# Fitting a helical minibinder to the strands of a C2 domain

How does a helix hold on to a row of beta strands where greasy and charged groups lie side by side? That was the problem posed by this site on a C2 domain-containing protein from a flowering plant. It offered nonpolar side chains to cover, but also lysines, aspartates and backbone groups that give up water only at a cost.

The target sequence: MENLLGLLRIHVQRGVNLAVRDVVSSDPYVVIRMGKQKLKTRVIKKNVNPEWNDDLTLSIADLSLPVKLTVYDRDTFSLDDKMGDAEFEIGPLVNAVKMSLEGHPNGTIITKVQPSRQNCLSQESCIIWNNGKVVQDMFLRLRNVETGEVELQLEWIHVPGSRGL

The starting minibinder, 73 residues long: NKKKEKKKKKIKLIIEYIEVLKIFIEMIQRRIKLIIEGDSEEEDLEYLKELLVQLIKTFVMALKQLIELIKSQ

In silico complex, binder last:
Amino acid sequence: MENLLGLLRIHVQRGVNLAVRDVVSSDPYVVIRMGKQKLKTRVIKKNVNPEWNDDLTLSIADLSLPVKLTVYDRDTFSLDDKMGDAEFEIGPLVNAVKMSLEGHPNGTIITKVQPSRQNCLSQESCIIWNNGKVVQDMFLRLRNVETGEVELQLEWIHVPGSRGL
Amino acid sequence: NKKKEKKKKKIKLIIEYIEVLKIFIEMIQRRIKLIIEGDSEEEDLEYLKELLVQLIKTFVMALKQLIELIKSQ
Repeated sequence: MENLLGLLRIHVQRGVNLAVRDVVSSDPYVVIRMGKQKLKTRVIKKNVNPEWNDDLTLSIADLSLPVKLTVYDRDTFSLDDKMGDAEFEIGPLVNAVKMSLEGHPNGTIITKVQPSRQNCLSQESCIIWNNGKVVQDMFLRLRNVETGEVELQLEWIHVPGSRGL
Repeated sequence: NKKKEKKKKKIKLIIEYIEVLKIFIEMIQRRIKLIIEGDSEEEDLEYLKELLVQLIKTFVMALKQLIELIKSQ
């Protein structure tokens, strides 16, 4: 608790055009890792455009750690196959939270993070002030696979009584 | 009227805190579940169990504070 900077809620929305691994079934789920923390979504059966809409929440104590995402295909008889991976940093979101835009209209764009060779963004990622919350929309192109994206939204959550930012 | 408005503001803040505690508790429960299922090797189960107990105690205290504020209306 004393070293806690906040919580990061990751709303894992959907996968788009995920790579086919099994002609009979493509049963994707997402694993999120940050340091020693590991969380995973539910499995969506037989769908390469799954709509998980599952919230995975991380405890944030070290801003330097990347958030790592891997998409797996659930396999009953063997180890699950990877359907790609991505990673992202939360620095831009944290900087936006520190700006503290109380009183600004809902939907105010605080900043935009552009796709680059150094990140996994497939399109512009907006960081938005909305009703007292700072959220970031992300569209991640999966690596180590020929096709597929994951759409997610980040939300920073302050924990009263914690160290905070 | 000022006193009533200040009390409403306190109630709103406690409700928001309770919602944050629920999110935190749920997240810890999910991490514990993965450890128990053998799907997370690196996390310290005993630490997470102690944290969960602490969070639940804090959650109960926040609920009691909310009830007292509502009763005093």

Every structure and binding effect here was predicted by computation rather than measured.

At the start, the binder's first helix made most of the contacts. Its Tyr17, Val20, Ile23 and Phe24 covered a largely nonpolar patch around the target's Leu7, Ile157, Val159 and Pro160. Further along, its Met27, Arg30, Arg31 and Leu34 crossed more polar ground, and the following loop met the target's Lys36, Lys38 and Lys40.

## The first helix where it crosses the strands

Round 1 changed the binder's Leu34 to Met, and the design came out ahead in the prediction. Both side chains rested against the target's Lys38, Leu39 and Lys40, while the binder's Ile23 lost touch with the target's Thr57. Those contacts did not explain the gain, though flexible methionine may have fitted the surface better. Met34 was carried forward in the running best.

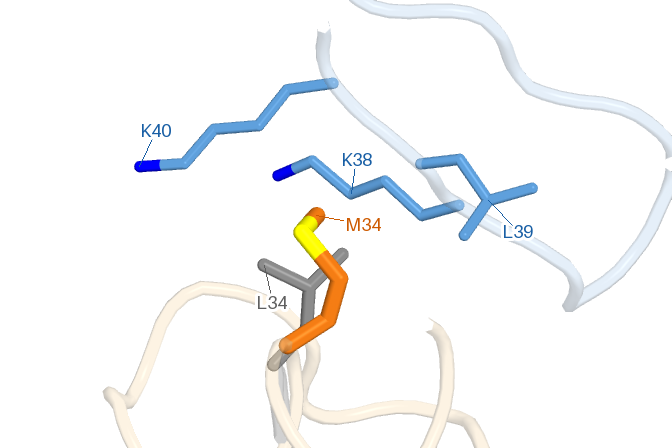
Leu34 to Met, with the old side chain in gray, the new one in orange and the target's Lys38, Leu39 and Lys40 in blue. The close-ups each come from a single predicted structure, whose polar contacts are dashed; the description keeps to bonds found in a majority of the models.

In round 2, Met27 to Ile made the modelled interaction far weaker. Methionine had lain across the target's Thr57 and Ser59, but with isoleucine the binder could not be placed reliably. A shorter side chain that branches near the backbone perhaps could not follow that strand.

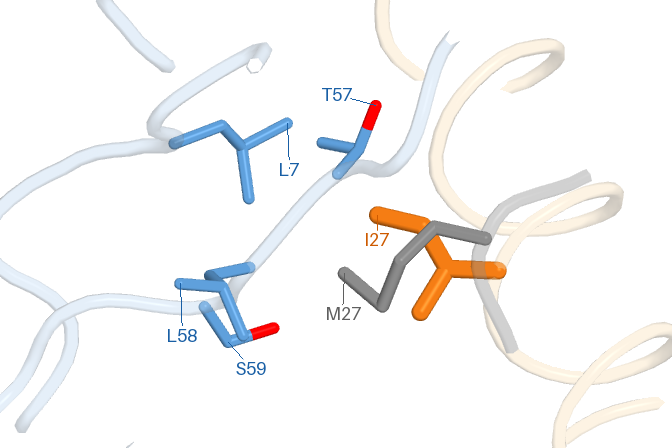
Met27 to Ile, beside the target's Leu7, Thr57, Leu58 and Ser59.

Round 3 took Arg31 to Trp and came out about level with the running best. Arginine had hydrogen-bonded to the target's Gln37 and Ser59, whereas tryptophan kept only the contact with Leu39. The binder shifted, trading contacts elsewhere, so gains and losses may have cancelled. Arg31 stayed.

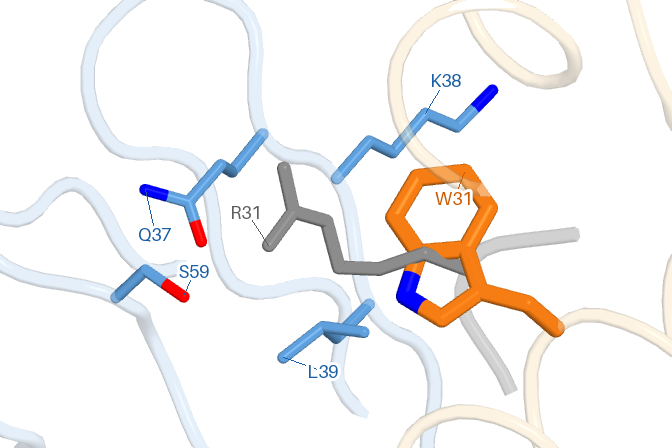
Arg31 to Trp, with the target's Gln37, Lys38, Leu39 and Ser59.

## The connecting loop and the face of the first helix

With Glu42 to Leu, in round 4, the design was predicted to bind much more weakly. Either loop residue touched the target's Lys36, so the contacts gave no clear reason. Possibly a negative charge suited this lysine-rich neighbourhood better than an exposed greasy group.

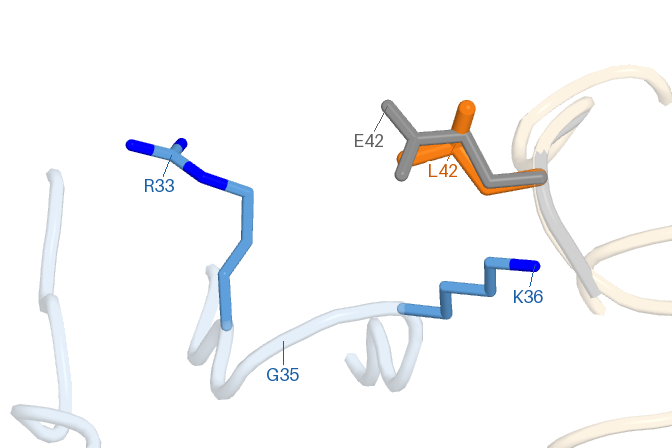
Glu42 to Leu, near the target's Arg33, Gly35 and Lys36.

Round 5, Val20 to Gln, came out far behind in the prediction. Valine had nestled against the target's Ile157 and Val159, and the variant had no dependable bound position. A longer, polar side chain was probably hard to accommodate against hydrocarbon, which offers no hydrogen bonds.

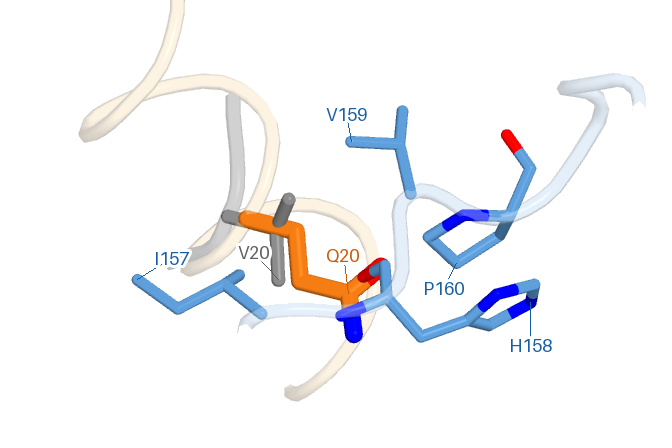
Val20 to Gln, laid onto the earlier design's pose, with the target's Ile157 through Pro160.

The substitution in round 6 was Arg30 to Gln, and the modelled interaction got weaker. Arginine had formed a salt bridge with the target's Asp54 and hydrogen bonds to the backbone of Lys40 and Asp55. Glutamine only grazed the target's Leu39 and Asp55, apparently lacking the reach and charge for that network.

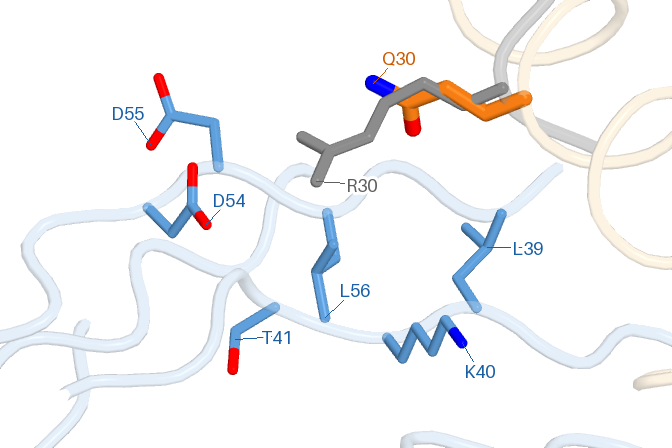
Arg30 to Gln, among target residues including Leu39, Lys40, Asp54 and Asp55.

Round 7 turned Tyr17 to Ile, which was predicted to bind far more weakly. Like tyrosine, isoleucine met the target's Pro160, and little changed elsewhere. Aromatic rings often stack well on proline, so the kind of contact may have mattered more than its presence.

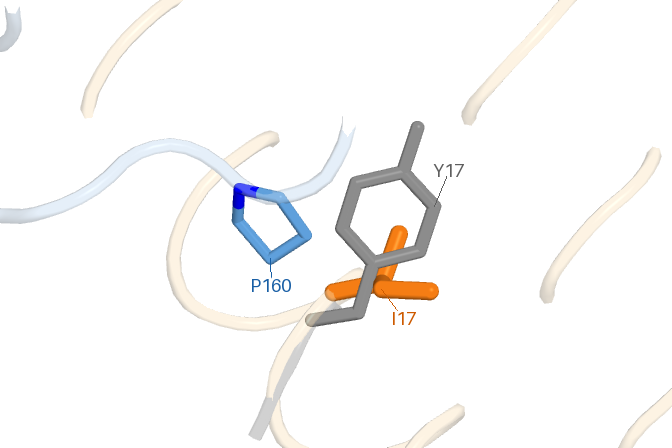
Tyr17 to Ile, beside the target's Pro160.

Val20 to Ala followed in round 8 and fell behind the running best in the prediction. Where valine had pressed against the target's Ile157 and Val159, alanine merely brushed them and their neighbours. Taken with glutamine, this suggested a need for a nonpolar side chain big enough to fill the space.

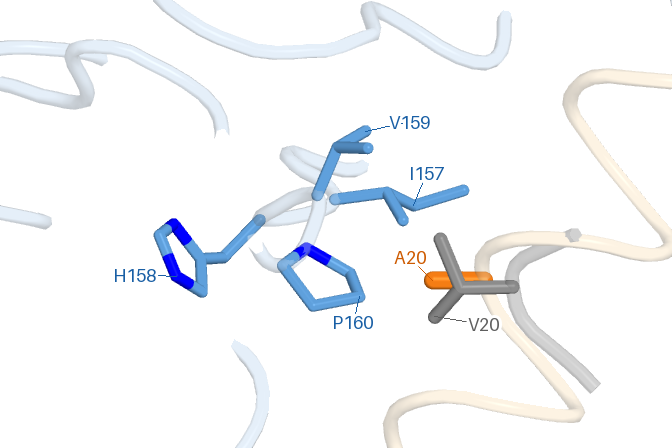
Val20 to Ala, with the target's Ile157, His158, Val159 and Pro160.

Back in the loop, round 9 changed Ser40 to Phe, and the modelled interaction got much weaker. Serine had hardly reached the target, while phenylalanine leaned on its Lys38. But the binder's Tyr17, Val20 and Phe24 lost their respective contacts with the target's Pro160, Ile157 and Leu4. Added bulk at one end seemed to unsettle the other.

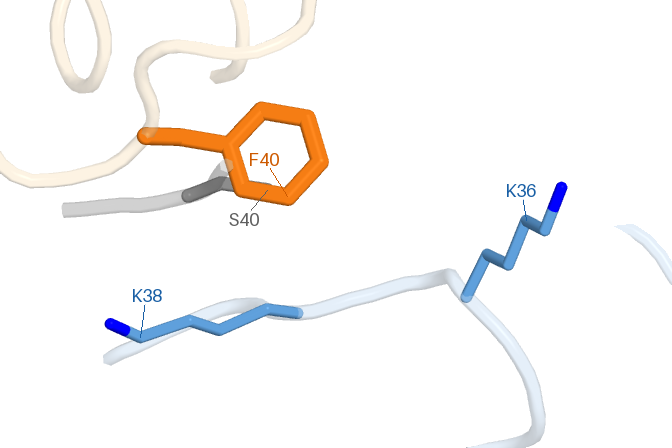
Ser40 to Phe, near the target's Lys36 and Lys38.

In round 10, Ile23 to Tyr left the design far behind in the prediction. Isoleucine had sat against the target's Arg9 and Ile157, and with tyrosine no trustworthy arrangement emerged. The ring was plausibly too large for that spot.

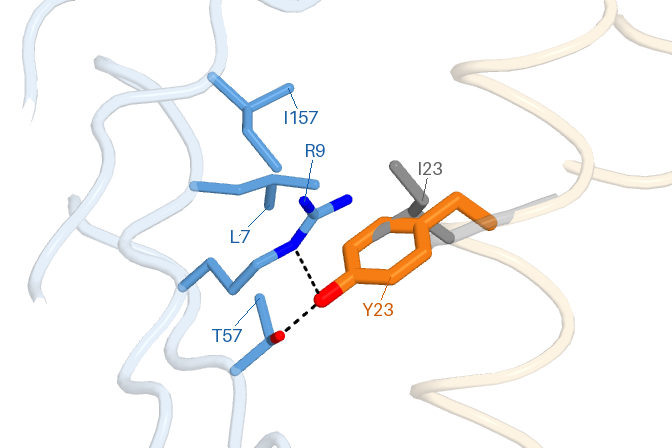
Ile23 to Tyr, with the target's Leu7, Arg9, Thr57 and Ile157.

## The two ends of the helical contact

Round 11 tried Tyr17 to Asp, and the design was predicted to bind more weakly. Aspartate still touched the target's Pro160, but a small charged group presumably covered the proline less well than a flat ring.

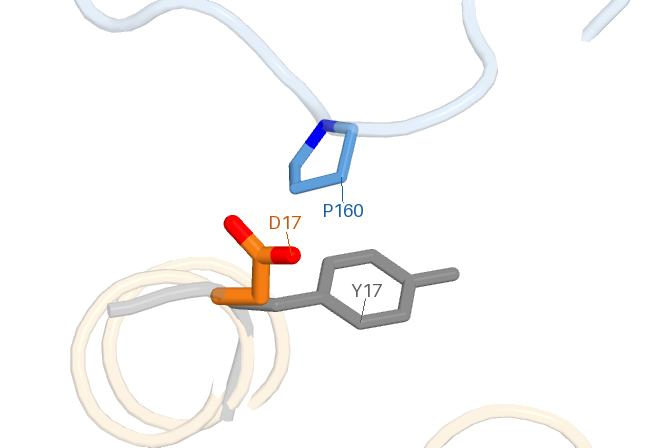
Tyr17 to Asp, next to the target's Pro160.

At the same position, round 12 took Tyr17 to Met, which came out far behind in the prediction. Methionine made no lasting contact with the target, and packing rearranged along the helix. Both nonpolar replacements had now fared worse than aspartate. The contacts did not explain that order, but greasiness alone seemed no substitute for tyrosine.

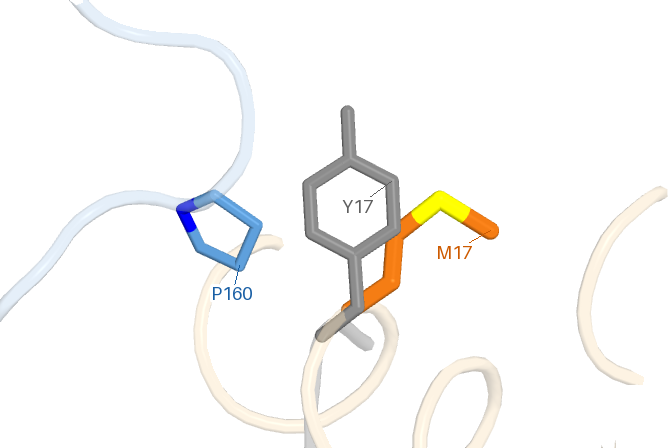
Tyr17 to Met, shown with the target's Pro160.

In round 13, Met34 to Gly greatly weakened the modelled interaction. Without a side chain, the packing against the target's Lys38, Leu39 and Lys40 disappeared. Glycine may also have loosened the end of the helix.

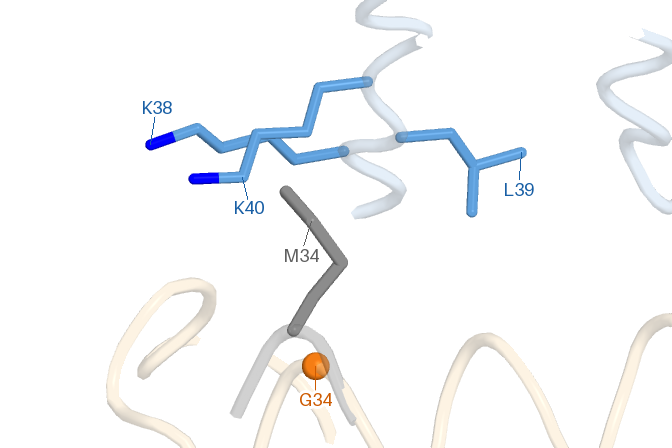
Met34 to Gly, beside the target's Lys38, Leu39 and Lys40.

Round 14 changed Met34 to Ser, and predicted binding was far weaker. Methionine had covered the target's Lys38 through Lys40, but the serine variant could not be positioned with any certainty. The residues tried here together pointed to a need for a sizeable nonpolar side chain, able to meet the target's leucine and the hydrocarbon stems of its lysines.

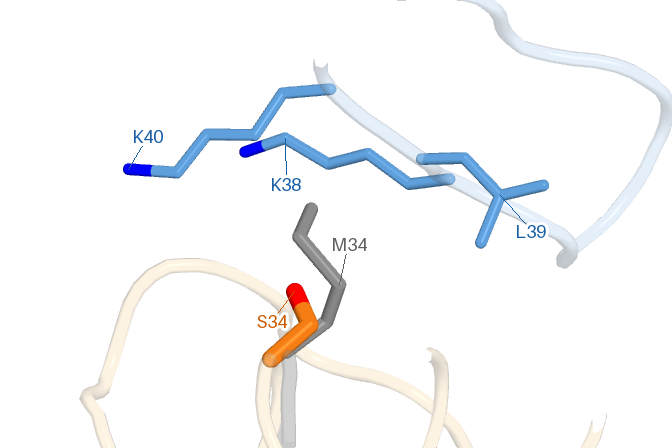
Met34 to Ser, with the target's Lys38, Leu39 and Lys40.

## The second helix and the rim of the interface

Round 15 changed Leu48 to Asn, in the second helix, and the design was predicted to bind more tightly. Neither residue had a lasting contact with the target, but the binder shifted. Its Glu16 reached the target's Pro160, its Glu26 formed a salt bridge with Arg9, and its Met27 exchanged Ser59 for Leu7. Meanwhile its Val20 and Phe24 let go of the target's Ile157 and Leu4. The benefit was probably indirect, through that reseating. Asn48 joined Met34 in the running best.

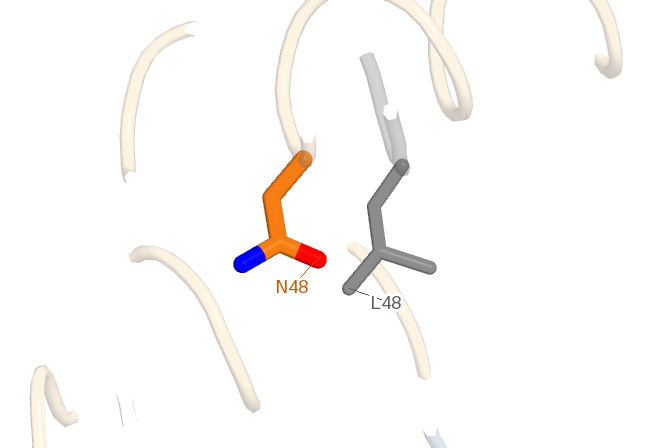
Leu48 to Asn, with the old binder laid onto the new pose and no target residue close enough to draw.

Glu42 to Arg, in round 16, left the prediction essentially unchanged and was not kept. In the running best this loop position no longer held the target's Lys36, and arginine found no steady partner either. That may be why a charge reversal was tolerated where leucine had earlier been costly.

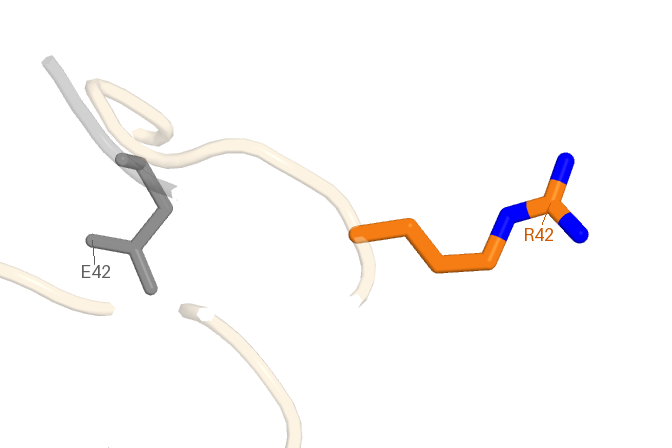
Glu42 to Arg, with the old binder laid onto the new pose and no target residue near enough to show.

Round 17 took Glu16 to His, on the first helix, and came out behind in the prediction. Histidine kept the contact with the target's Pro160 and added a hydrogen bond to the backbone of His158. Elsewhere, the binder's Ile23 regained the target's Thr57, while its Met34 came off Leu39. That loss may have outweighed the additions, though the contacts did not settle it.

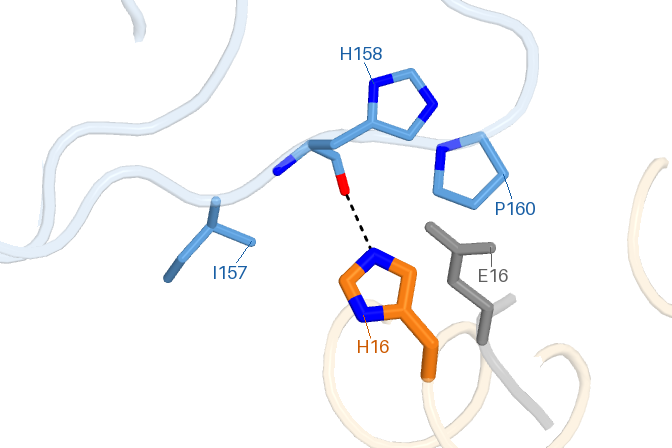
Glu16 to His, with the target's Ile157, His158 and Pro160.

In round 18, Leu63 to Lys made the modelled interaction much weaker. Neither side chain at this second-helix position steadily touched the target, yet the binder moved. Despite some new contacts, its Glu16 left the target's Pro160, its Tyr47 left Lys36, and its Arg31 lost a hydrogen bond to the backbone of Lys38. A charge here may have disturbed how the binder's helices packed together.

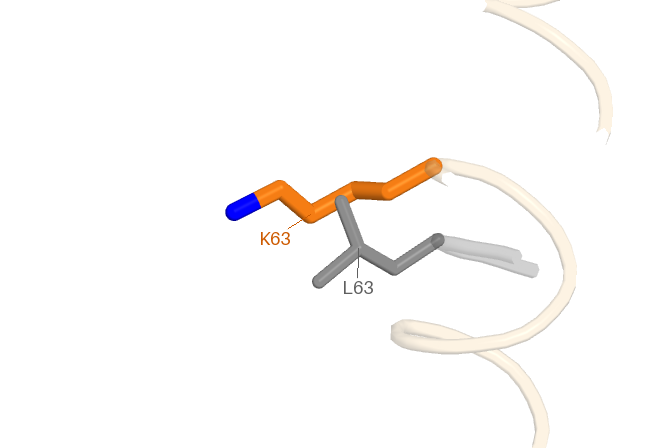
Leu63 to Lys, with the old binder laid onto the new pose and no target residue within drawing range.

## The interface as a whole

The best design overall was that of round 15, carrying Leu34 to Met and Leu48 to Asn. It came out far ahead of the start in the prediction, with a confidently modelled interface.

Its sequence: NKKKEKKKKKIKLIIEYIEVLKIFIEMIQRRIKMIIEGDSEEEDLEYNKELLVQLIKTFVMALKQLIELIKSQ

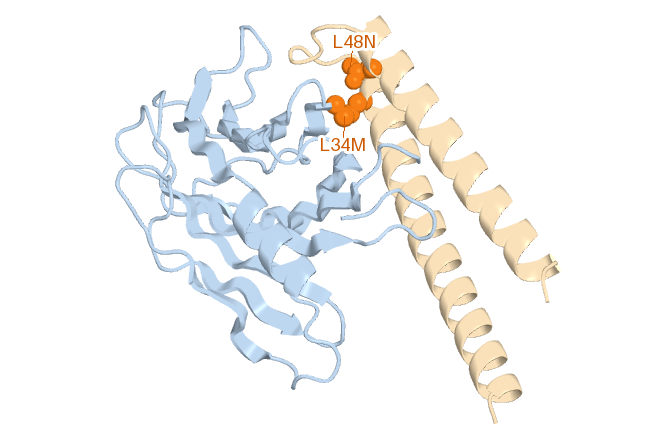
The whole final complex, with the target in pale blue, the binder in pale orange and the side chains that differ from the start as orange spheres.

So what did this target want from a binder? The predictions favored a helix that matched each stretch of its surface. Over the nonpolar patch, that meant an aromatic Tyr17 on the target's Pro160, a compact Val20 on Val159, and Ile23 against Arg9 and Ile157. Across the strands, they favored a flexible Met27 on the target's Leu7 and Thr57, a long, positive Arg30 reaching Asp54 and the nearby backbone, and Met34 on Leu39. The binder's Phe24 and Glu26 added packing and a salt bridge, though neither was varied, and its position 31 tolerated tryptophan.

Away from the interface, the predictions favored asparagine over leucine at binder position 48 and leucine over lysine at 63. At the interface, they argued against replacing the ring at 17, shrinking 20, 30 or 34, or putting a polar group at 20, a bulky ring at 23 or a branched side chain at 27. They also favored keeping the loop polar at 40 and 42, beside the target's lysines.